# Substitutions in a minibinder against 14 kDa phosphohistidine phosphatase

The target was 14 kDa phosphohistidine phosphatase: MLSVVGRPLNSLRVSGALTKATVAMADALAKIPDVEIDPEGTFKYILVRVKVKDGDVHKDIVRGTKSAEYHNHIFEKVNPAMEALGMECKCLGGGKIEHNSQEKKLRVFGESTAFGKADHSVSVEKLKTAFSNYEITWSDDKK

Starting binder: MEDYKGLSPEEQLVLFLKMTDELEAELKAAFANRPDARRIFKLIDVYADAMRRAARAGDAERFMAVYEEALHYFGEKLAQ

In silico complex, binder last:
Amino acid sequence: MLSVVGRPLNSLRVSGALTKATVAMADALAKIPDVEIDPEGTFKYILVRVKVKDGDVHKDIVRGTKSAEYHNHIFEKVNPAMEALGMECKCLGGGKIEHNSQEKKLRVFGESTAFGKADHSVSVEKLKTAFSNYEITWSDDKK
Amino acid sequence: MEDYKGLSPEEQLVLFLKMTDELEAELKAAFANRPDARRIFKLIDVYADAMRRAARAGDAERFMAVYEEALHYFGEKLAQ
């Protein structure tokens, strides 16, 4: 029953990632939508890293809504929902999204006062998977 | 308030770090017995870190924007 637990061996990390419990949690993570944003308008968004609790598997998700007065309001809805699924969350920053559904355009820009600026290029790659026929752009500008 | 505008950069930094420490302590005390205290404390840390970064950068306008947002958000949270 003695093991070399805690040694950073490549074979141990690969083996741990393929355990039955790890695969089940990776499947649960994959079922979390990558993108949930309002269907129209200009609104706040955050980029959130969601990680399996006590694990290495993670992904980044985009969440945005015009109902949020502050970016923190978005995180306060996301965080408890993810914890209920056995996940941990970290906000990687925020900004704004301008969603024009008639022209099929998304513009990602700005920053969060509290969380700082998200890496909008990461957010755009996520948006492209959900909005495949859209023109999607980003800028480091505040507007 | 705008009391900081007559201070040197060094005096502003001291004031802003003191304001941050006091707000962080007051908020953590106010939320200590809430069932969601752990999550709230992490958010307080986010705001405190943002305030300290703005203070150390000499960005008084950003410092005040973060500080006022913290007062508004956590004030509403306390009322819930």

All structures and binding changes described here were predicted by computation, and none was observed in an experiment.

## Around target Tyr70 and the Glu111–Phe115 loop

The first design was Val66→Met/Glu69→Gln, in binder helix 3. Both original residues lay against target Thr113, and Glu69 also touched target Tyr70. With these substitutions in place, the binder appeared in the model to underperform the baseline, which was the starting sequence. The new side chains kept the same partners, but binder Arg62 lost its hydrogen bond to the target Ser112 backbone and other contacts shifted. Either substitution could have been responsible.

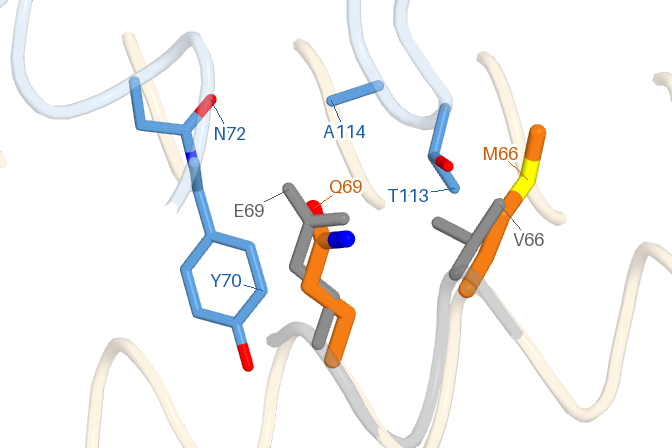
Val66→Met/Glu69→Gln near target Tyr70 and Thr113, with old side chains in gray, new ones in orange and target residues in blue. Throughout, dashed lines are the polar contacts of just the one model drawn; the text follows the consensus of the predictions, so the two can differ.

Glu69→Arg reversed the charge of the binder residue resting on target Tyr70 and Thr113. This variant was predicted to bind much less avidly than the baseline. The model could not place it reliably, so any explanation is tentative, but a long cation may fit poorly where a shorter acid sat.

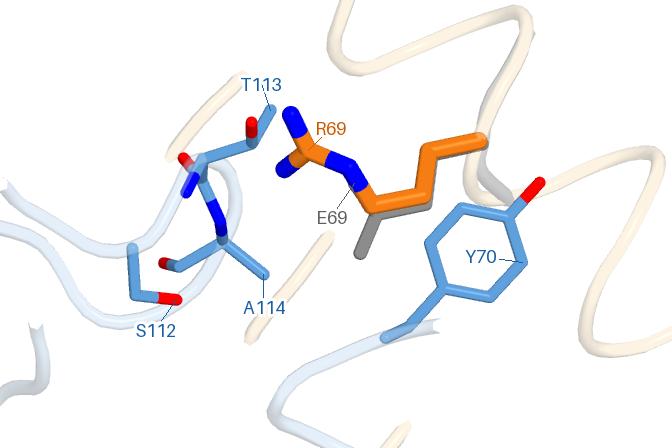
Glu69→Arg overlaid on the baseline's pose, near target Tyr70 and Thr113.

Tyr47→Lys, in binder helix 2, replaced a ring that contacted target Asn72 and Ala114. According to the prediction, it bound far worse than the baseline. Again no dependable binding arrangement emerged. One possibility is that this uncharged patch could not compensate for partly burying a positive charge.

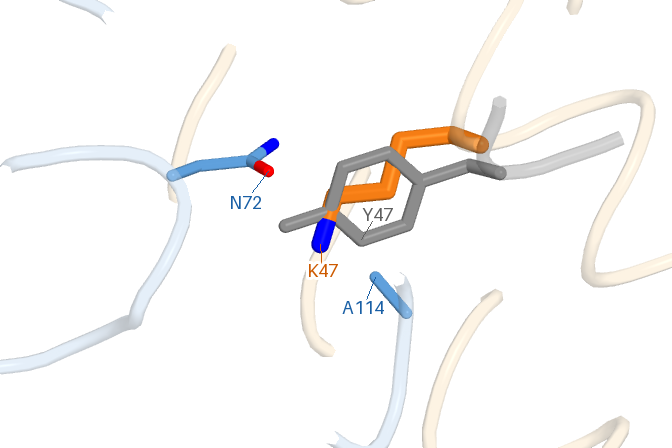
Tyr47→Lys beside target Asn72 and Ala114.

Arg62→Asn/His72→Met changed two polar binder residues. Arg62 had formed a salt bridge with target Glu111 and hydrogen bonds to the backbone of target Ser112 and Thr113, while His72 had hydrogen-bonded to target Glu69 and Tyr70. The complex was expected to form less readily than the baseline's. Asn62 only grazed target Thr113, and Met72 leaned on target Tyr70 without hydrogen bonding. The lost polar interactions probably mattered, though the cost could not be divided between the sites.

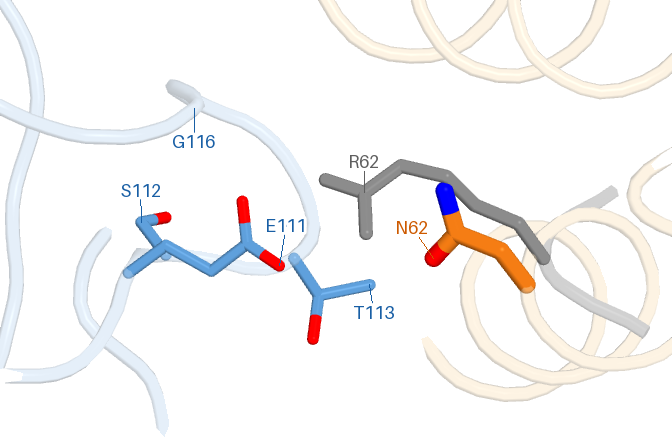
Arg62→Asn near target Glu111, Ser112 and Thr113.

Arg53→Tyr/Arg62→Leu replaced one binder arginine that just brushed target Ala114 and another that gripped target Glu111 through Thr113. The modelled binder appeared to underperform the baseline, and its position on the target was uncertain. Leucine can supply neither a salt bridge nor side-chain hydrogen bonds, which again pointed toward a role for Arg62, although Tyr53 may have contributed.

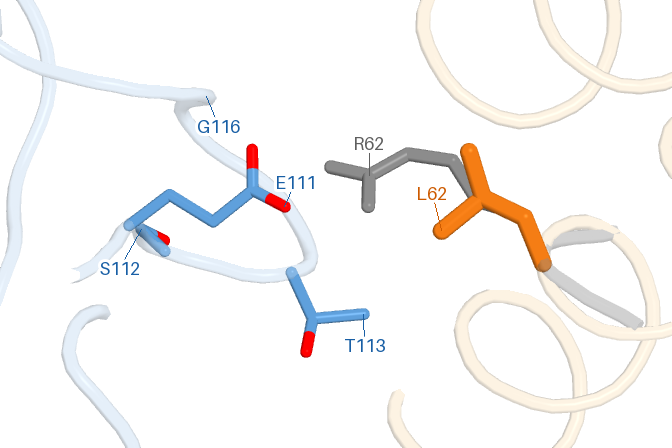
Arg62→Leu superimposed on the baseline's pose, near target Glu111, Ser112 and Thr113.

Val46→Trp enlarged a binder side chain nestled against target Ala114 and Phe115. The variant was predicted to bind far less avidly than the baseline. It yielded no trustworthy pose, but the bulky indole plausibly exceeded the available space.

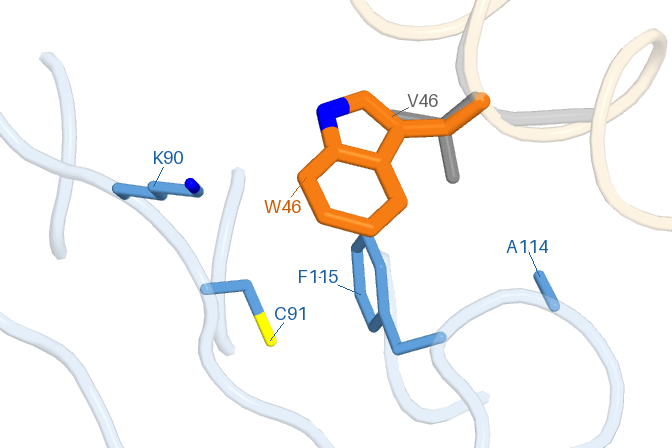
Val46→Trp near target Cys91, Ala114 and Phe115.

Val66→Leu lengthened the binder's hydrophobic contact with target Thr113. The prediction had it binding worse than the baseline. Leu66 reached target Ala114 as well, but binder Arg62 lost its bond to target Ser112, and binder Glu69 came away from target Thr113. That Arg62 bond had also vanished in the Met66 design, suggesting that longer side chains here disturbed their neighbours.

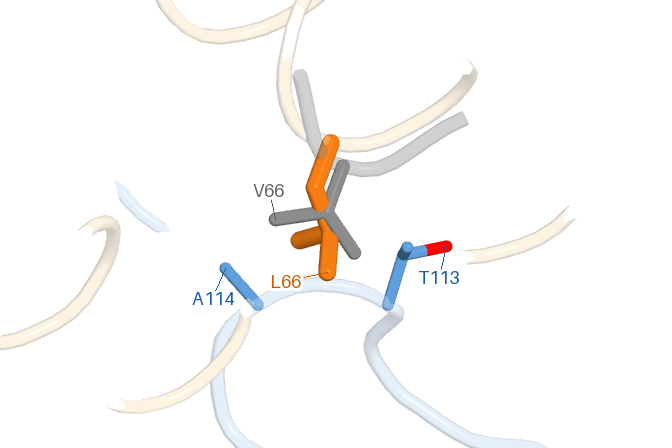
Val66→Leu against target Thr113 and Ala114.

## Behind the interface, in binder helix 1

Leu27→Ala trimmed a residue that made no consistent contact with the target. The complex was predicted to form more readily, and this design became the baseline. Ala27 made no steady contact either, so the interface did not explain the gain. A change in how the binder's own helices packed is one possibility.

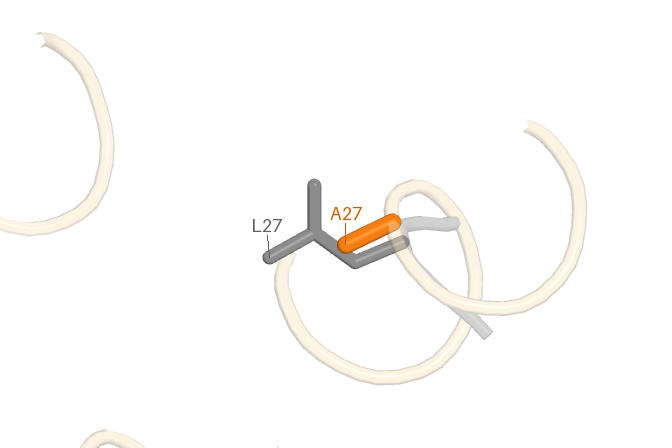
Leu27→Ala, with no target residue near enough to be shown.

## Along the target helix, from Asn72 to Glu83

Tyr73→Leu/Glu76→His altered the end of binder helix 3. Tyr73 had lain across target Tyr70, Asn72 and His73 and hydrogen-bonded to target Glu76, while binder Glu76 had sat near the like-charged target Glu69. With both substitutions, the binder appeared in the model to fall far short of the baseline. Leu73 touched only target Asn72, and His76 found no regular partner. Any relief of charge repulsion was apparently outweighed, though neither substitution could be blamed alone.

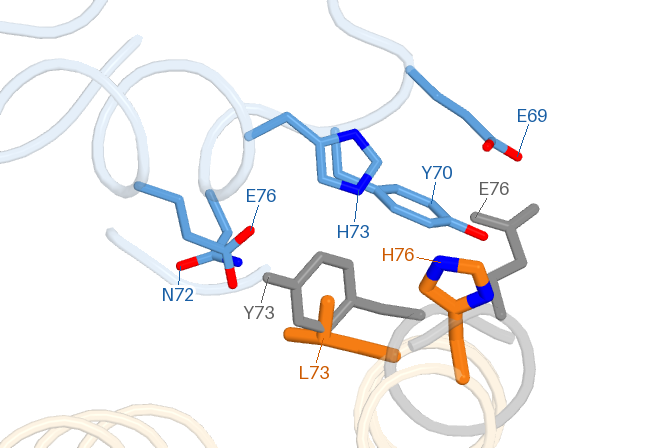
Tyr73→Leu/Glu76→His near target Glu69, Tyr70, Asn72, His73 and Glu76.

Tyr73→His put a smaller ring in the same binder position, where tyrosine had spanned target Tyr70 to Glu76. The variant was expected to bind much less avidly than the baseline. The histidine hydrogen-bonded to target Asn72 and Glu76 but no longer reached target Tyr70 or His73. Hydrogen bonds thus seemed insufficient, perhaps because this site favored a longer, less polar side chain.

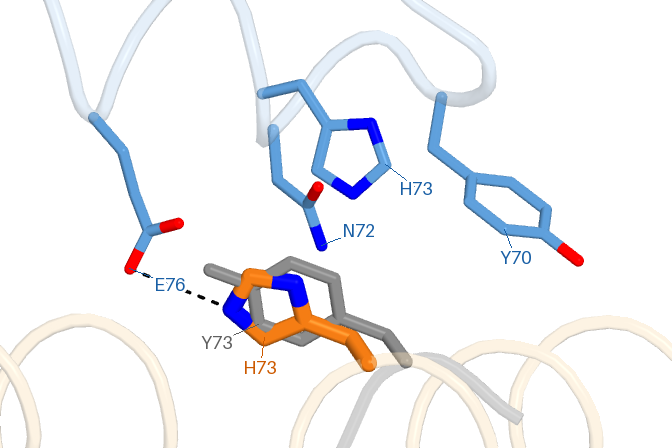
Tyr73→His near target Tyr70, Asn72, His73 and Glu76.

Arg39→Thr/Ile44→Leu changed binder helix 2. Arg39 had rested on target Pro80 and formed a salt bridge with target Glu83, whereas Ile44 had no steady target partner. According to the prediction, the variant bound better than the baseline, and both substitutions were carried forward. Thr39 settled against target Glu76 and hydrogen-bonded to target Asn79, while Leu44 remained out of contact. Binder Lys42 also engaged Asn79, and binder Leu43 reached target Phe115, although binder Arg62 lost its salt bridge. The shorter threonine may have let the helix seat better, but this design did not separate the two changes.

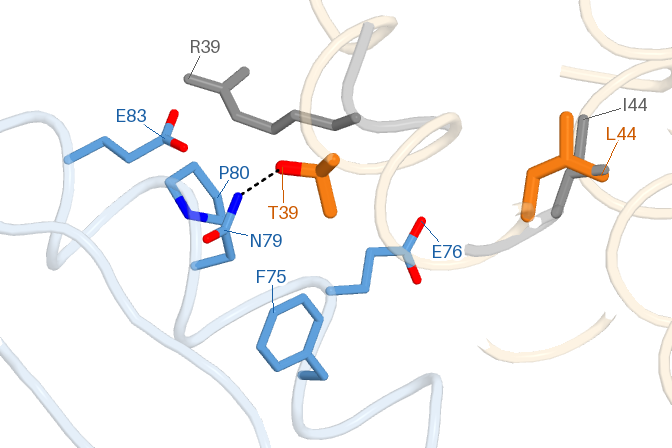
Arg39→Thr/Ile44→Leu, with target Glu76, Asn79, Pro80 and Glu83.

Lys42→Arg kept the charge of a well-connected binder residue. The lysine had lain against target Phe75 and Asn79, hydrogen-bonded to Asn79 and the target Cys89 backbone, and formed a salt bridge with target Glu83. The complex was predicted to form less readily than the baseline's. Arg42 retained the hydrogen bonds and the Phe75 contact but lost the salt bridge and the packing on Asn79. Its broad guanidinium group probably could not satisfy all the partners that lysine's compact tip had reached.

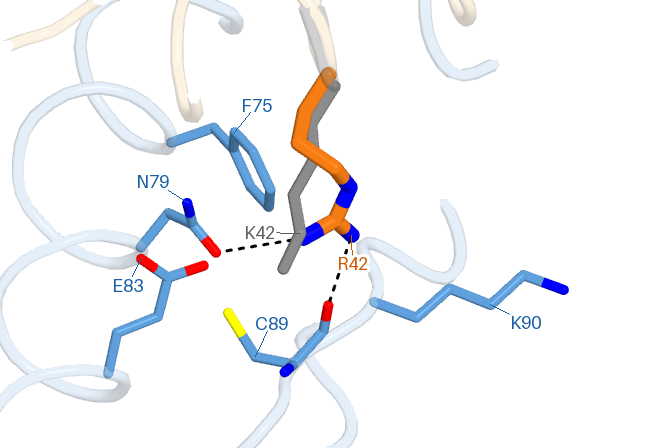
Lys42→Arg among target Phe75, Asn79, Glu83 and Cys89.

## Back at target Thr113, Ala114 and Phe115

Glu69→Met removed the charge from the binder side chain touching target Tyr70 and Thr113. The modelled binder appeared to underperform the baseline. Met69 kept both partners, so the contacts offered no clear reason. Together with the glutamine and arginine designs, this suggested a preference for the carboxylate itself.

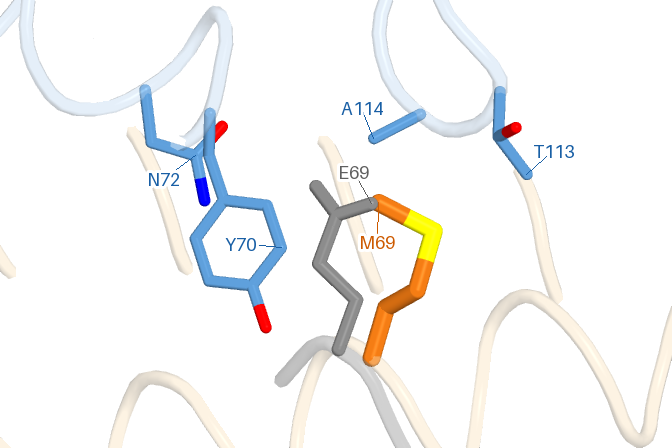
Glu69→Met near target Tyr70 and Thr113.

Val46→Ile added one carbon to the binder residue facing target Ala114 and Phe115. The variant was predicted to bind more avidly and became the baseline. Ile46 packed only on Phe115, while binder Ala50 and Val66 took up contact with Ala114 and binder Arg62 regained its salt bridge to target Glu111. Isoleucine likely filled the space a little more fully while keeping valine's branched shape, where tryptophan had been too large.

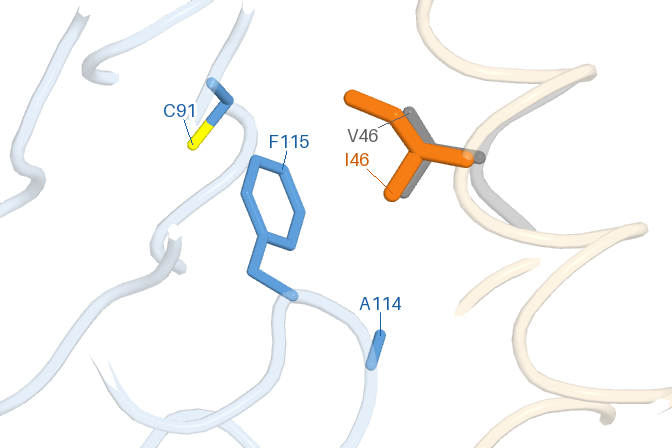
Val46→Ile near target Cys91, Ala114 and Phe115.

## Across the face of binder helices 2 and 3

Lys42→Tyr/Ala65→Gln replaced the binder lysine linking target Phe75, Asn79, Glu83 and Cys89, along with an alanine that only skimmed target Thr113. The prediction had this variant binding far worse than the baseline. Tyr42 stayed on Phe75 and hydrogen-bonded to the target Cys91 backbone but gave up lysine's other partners. Gln65 pressed against Thr113, and binder Arg62 lost its salt bridge. Given the arginine result, losing Lys42 was a likely cause, though Gln65 was never tested alone.

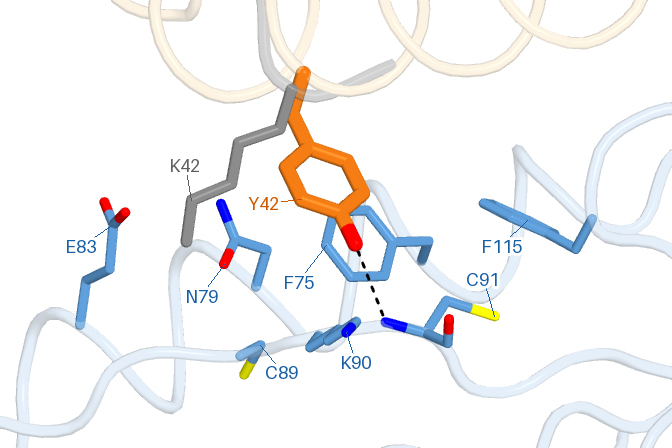
Lys42→Tyr near target Phe75, Asn79, Glu83, Cys89 and Cys91.

Tyr47→Thr removed the binder ring that now hydrogen-bonded to target Asn72 and touched target Ala114. The complex was expected to form about as readily as the baseline's, and the substitution was not kept. Thr47 hardly reached Asn72, while binder His72 and Tyr73 gained interactions with target Tyr70, perhaps in compensation. The ring thus seemed dispensable, and the earlier lysine result more likely reflected charge or length.

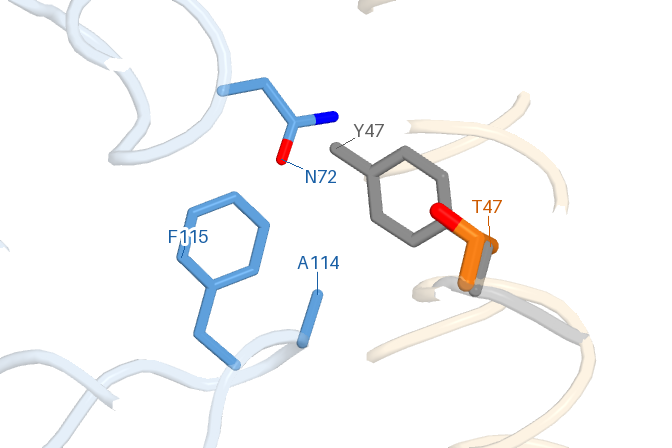
Tyr47→Thr near target Asn72, Ala114 and Phe115.

Thr39→Arg restored the original binder residue in place of the threonine contacting target Glu76 and Asn79. With this substitution, the binder appeared in the model to lag far behind the baseline. Arg39 returned to target Pro80 and Glu83, while binder Lys42 lost its own salt bridge to Glu83 and binder Leu43 left target Phe115. Because Leu44 stayed, this isolated the value of Thr39. The arginine may have competed with Lys42 for the same carboxylate.

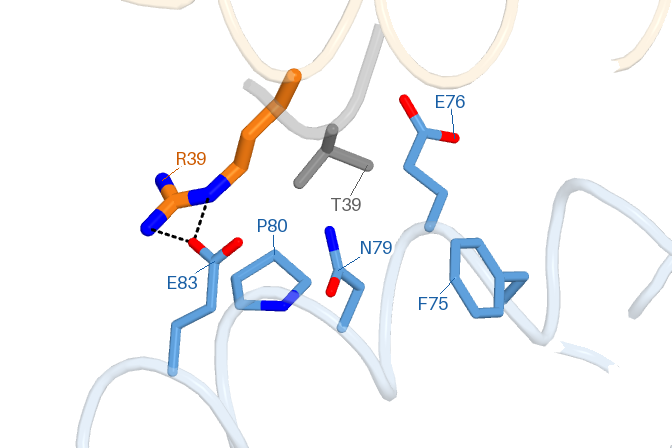
Thr39→Arg near target Glu76, Asn79, Pro80 and Glu83.

Tyr73→Met replaced the binder ring that by now touched target Asn72 and hydrogen-bonded to target Glu76. The variant was predicted to bind about as well as the baseline, which stayed unchanged. Met73 contacted only Asn72, and binder Leu43 picked up contact with target Glu76. A long, flexible, nonpolar chain apparently sufficed. However, Leu73 had touched the same residue in a much poorer design, and the baselines differed, so contacts alone did not settle the matter.

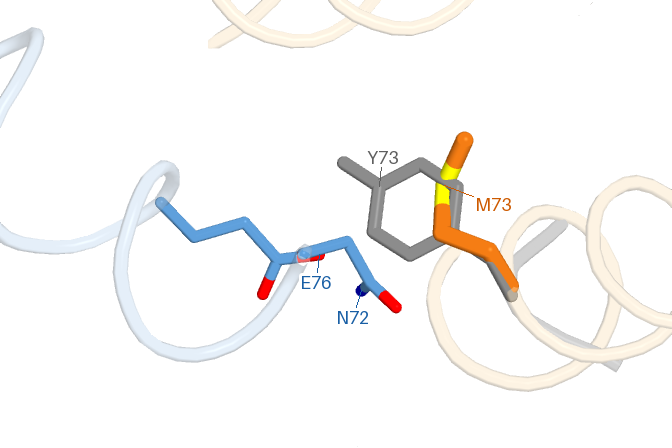
Tyr73→Met beside target Asn72 and Glu76.

## The whole interface

The best design overall carried Leu27→Ala/Arg39→Thr/Ile44→Leu/Val46→Ile. It was predicted to bind far better than the starting binder, with a confidently modelled interface.

Final binder: MEDYKGLSPEEQLVLFLKMTDELEAEAKAAFANRPDARTIFKLLDIYADAMRRAARAGDAERFMAVYEEALHYFGEKLAQ

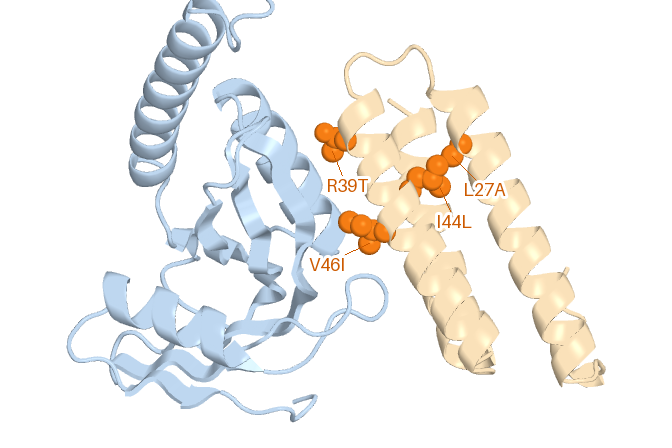
The final complex, with the target in pale blue, the binder in pale orange and side chains that differ from the start as orange spheres.

Along the target helix, the predictions favored a small polar threonine at binder position 39, bonding to target Asn79, and lysine at 42, connecting target Phe75, Asn79, Glu83 and Cys89. Arginine fared worse at both, despite the nearby acid. Binder Leu43, never varied, supplied hydrophobic contact with target Phe75 and Phe115.

At the target's Glu111–Phe115 loop, they favored closely sized hydrophobic residues, with isoleucine at binder position 46 and valine at 66. Binder Arg62 seemed worth keeping for target Glu111 and the loop backbone, though it was only replaced in paired substitutions. Near target Tyr70 and Asn72, they favored glutamate at binder position 69, and accepted tyrosine or threonine at 47 and tyrosine or methionine at 73. Away from the interface, alanine was preferred to leucine at 27.

The predictions argued against tryptophan at binder position 46, longer chains at 66, positive charge at 47 or 69, histidine at 73, and any substitution that gained a contact by disrupting those around it.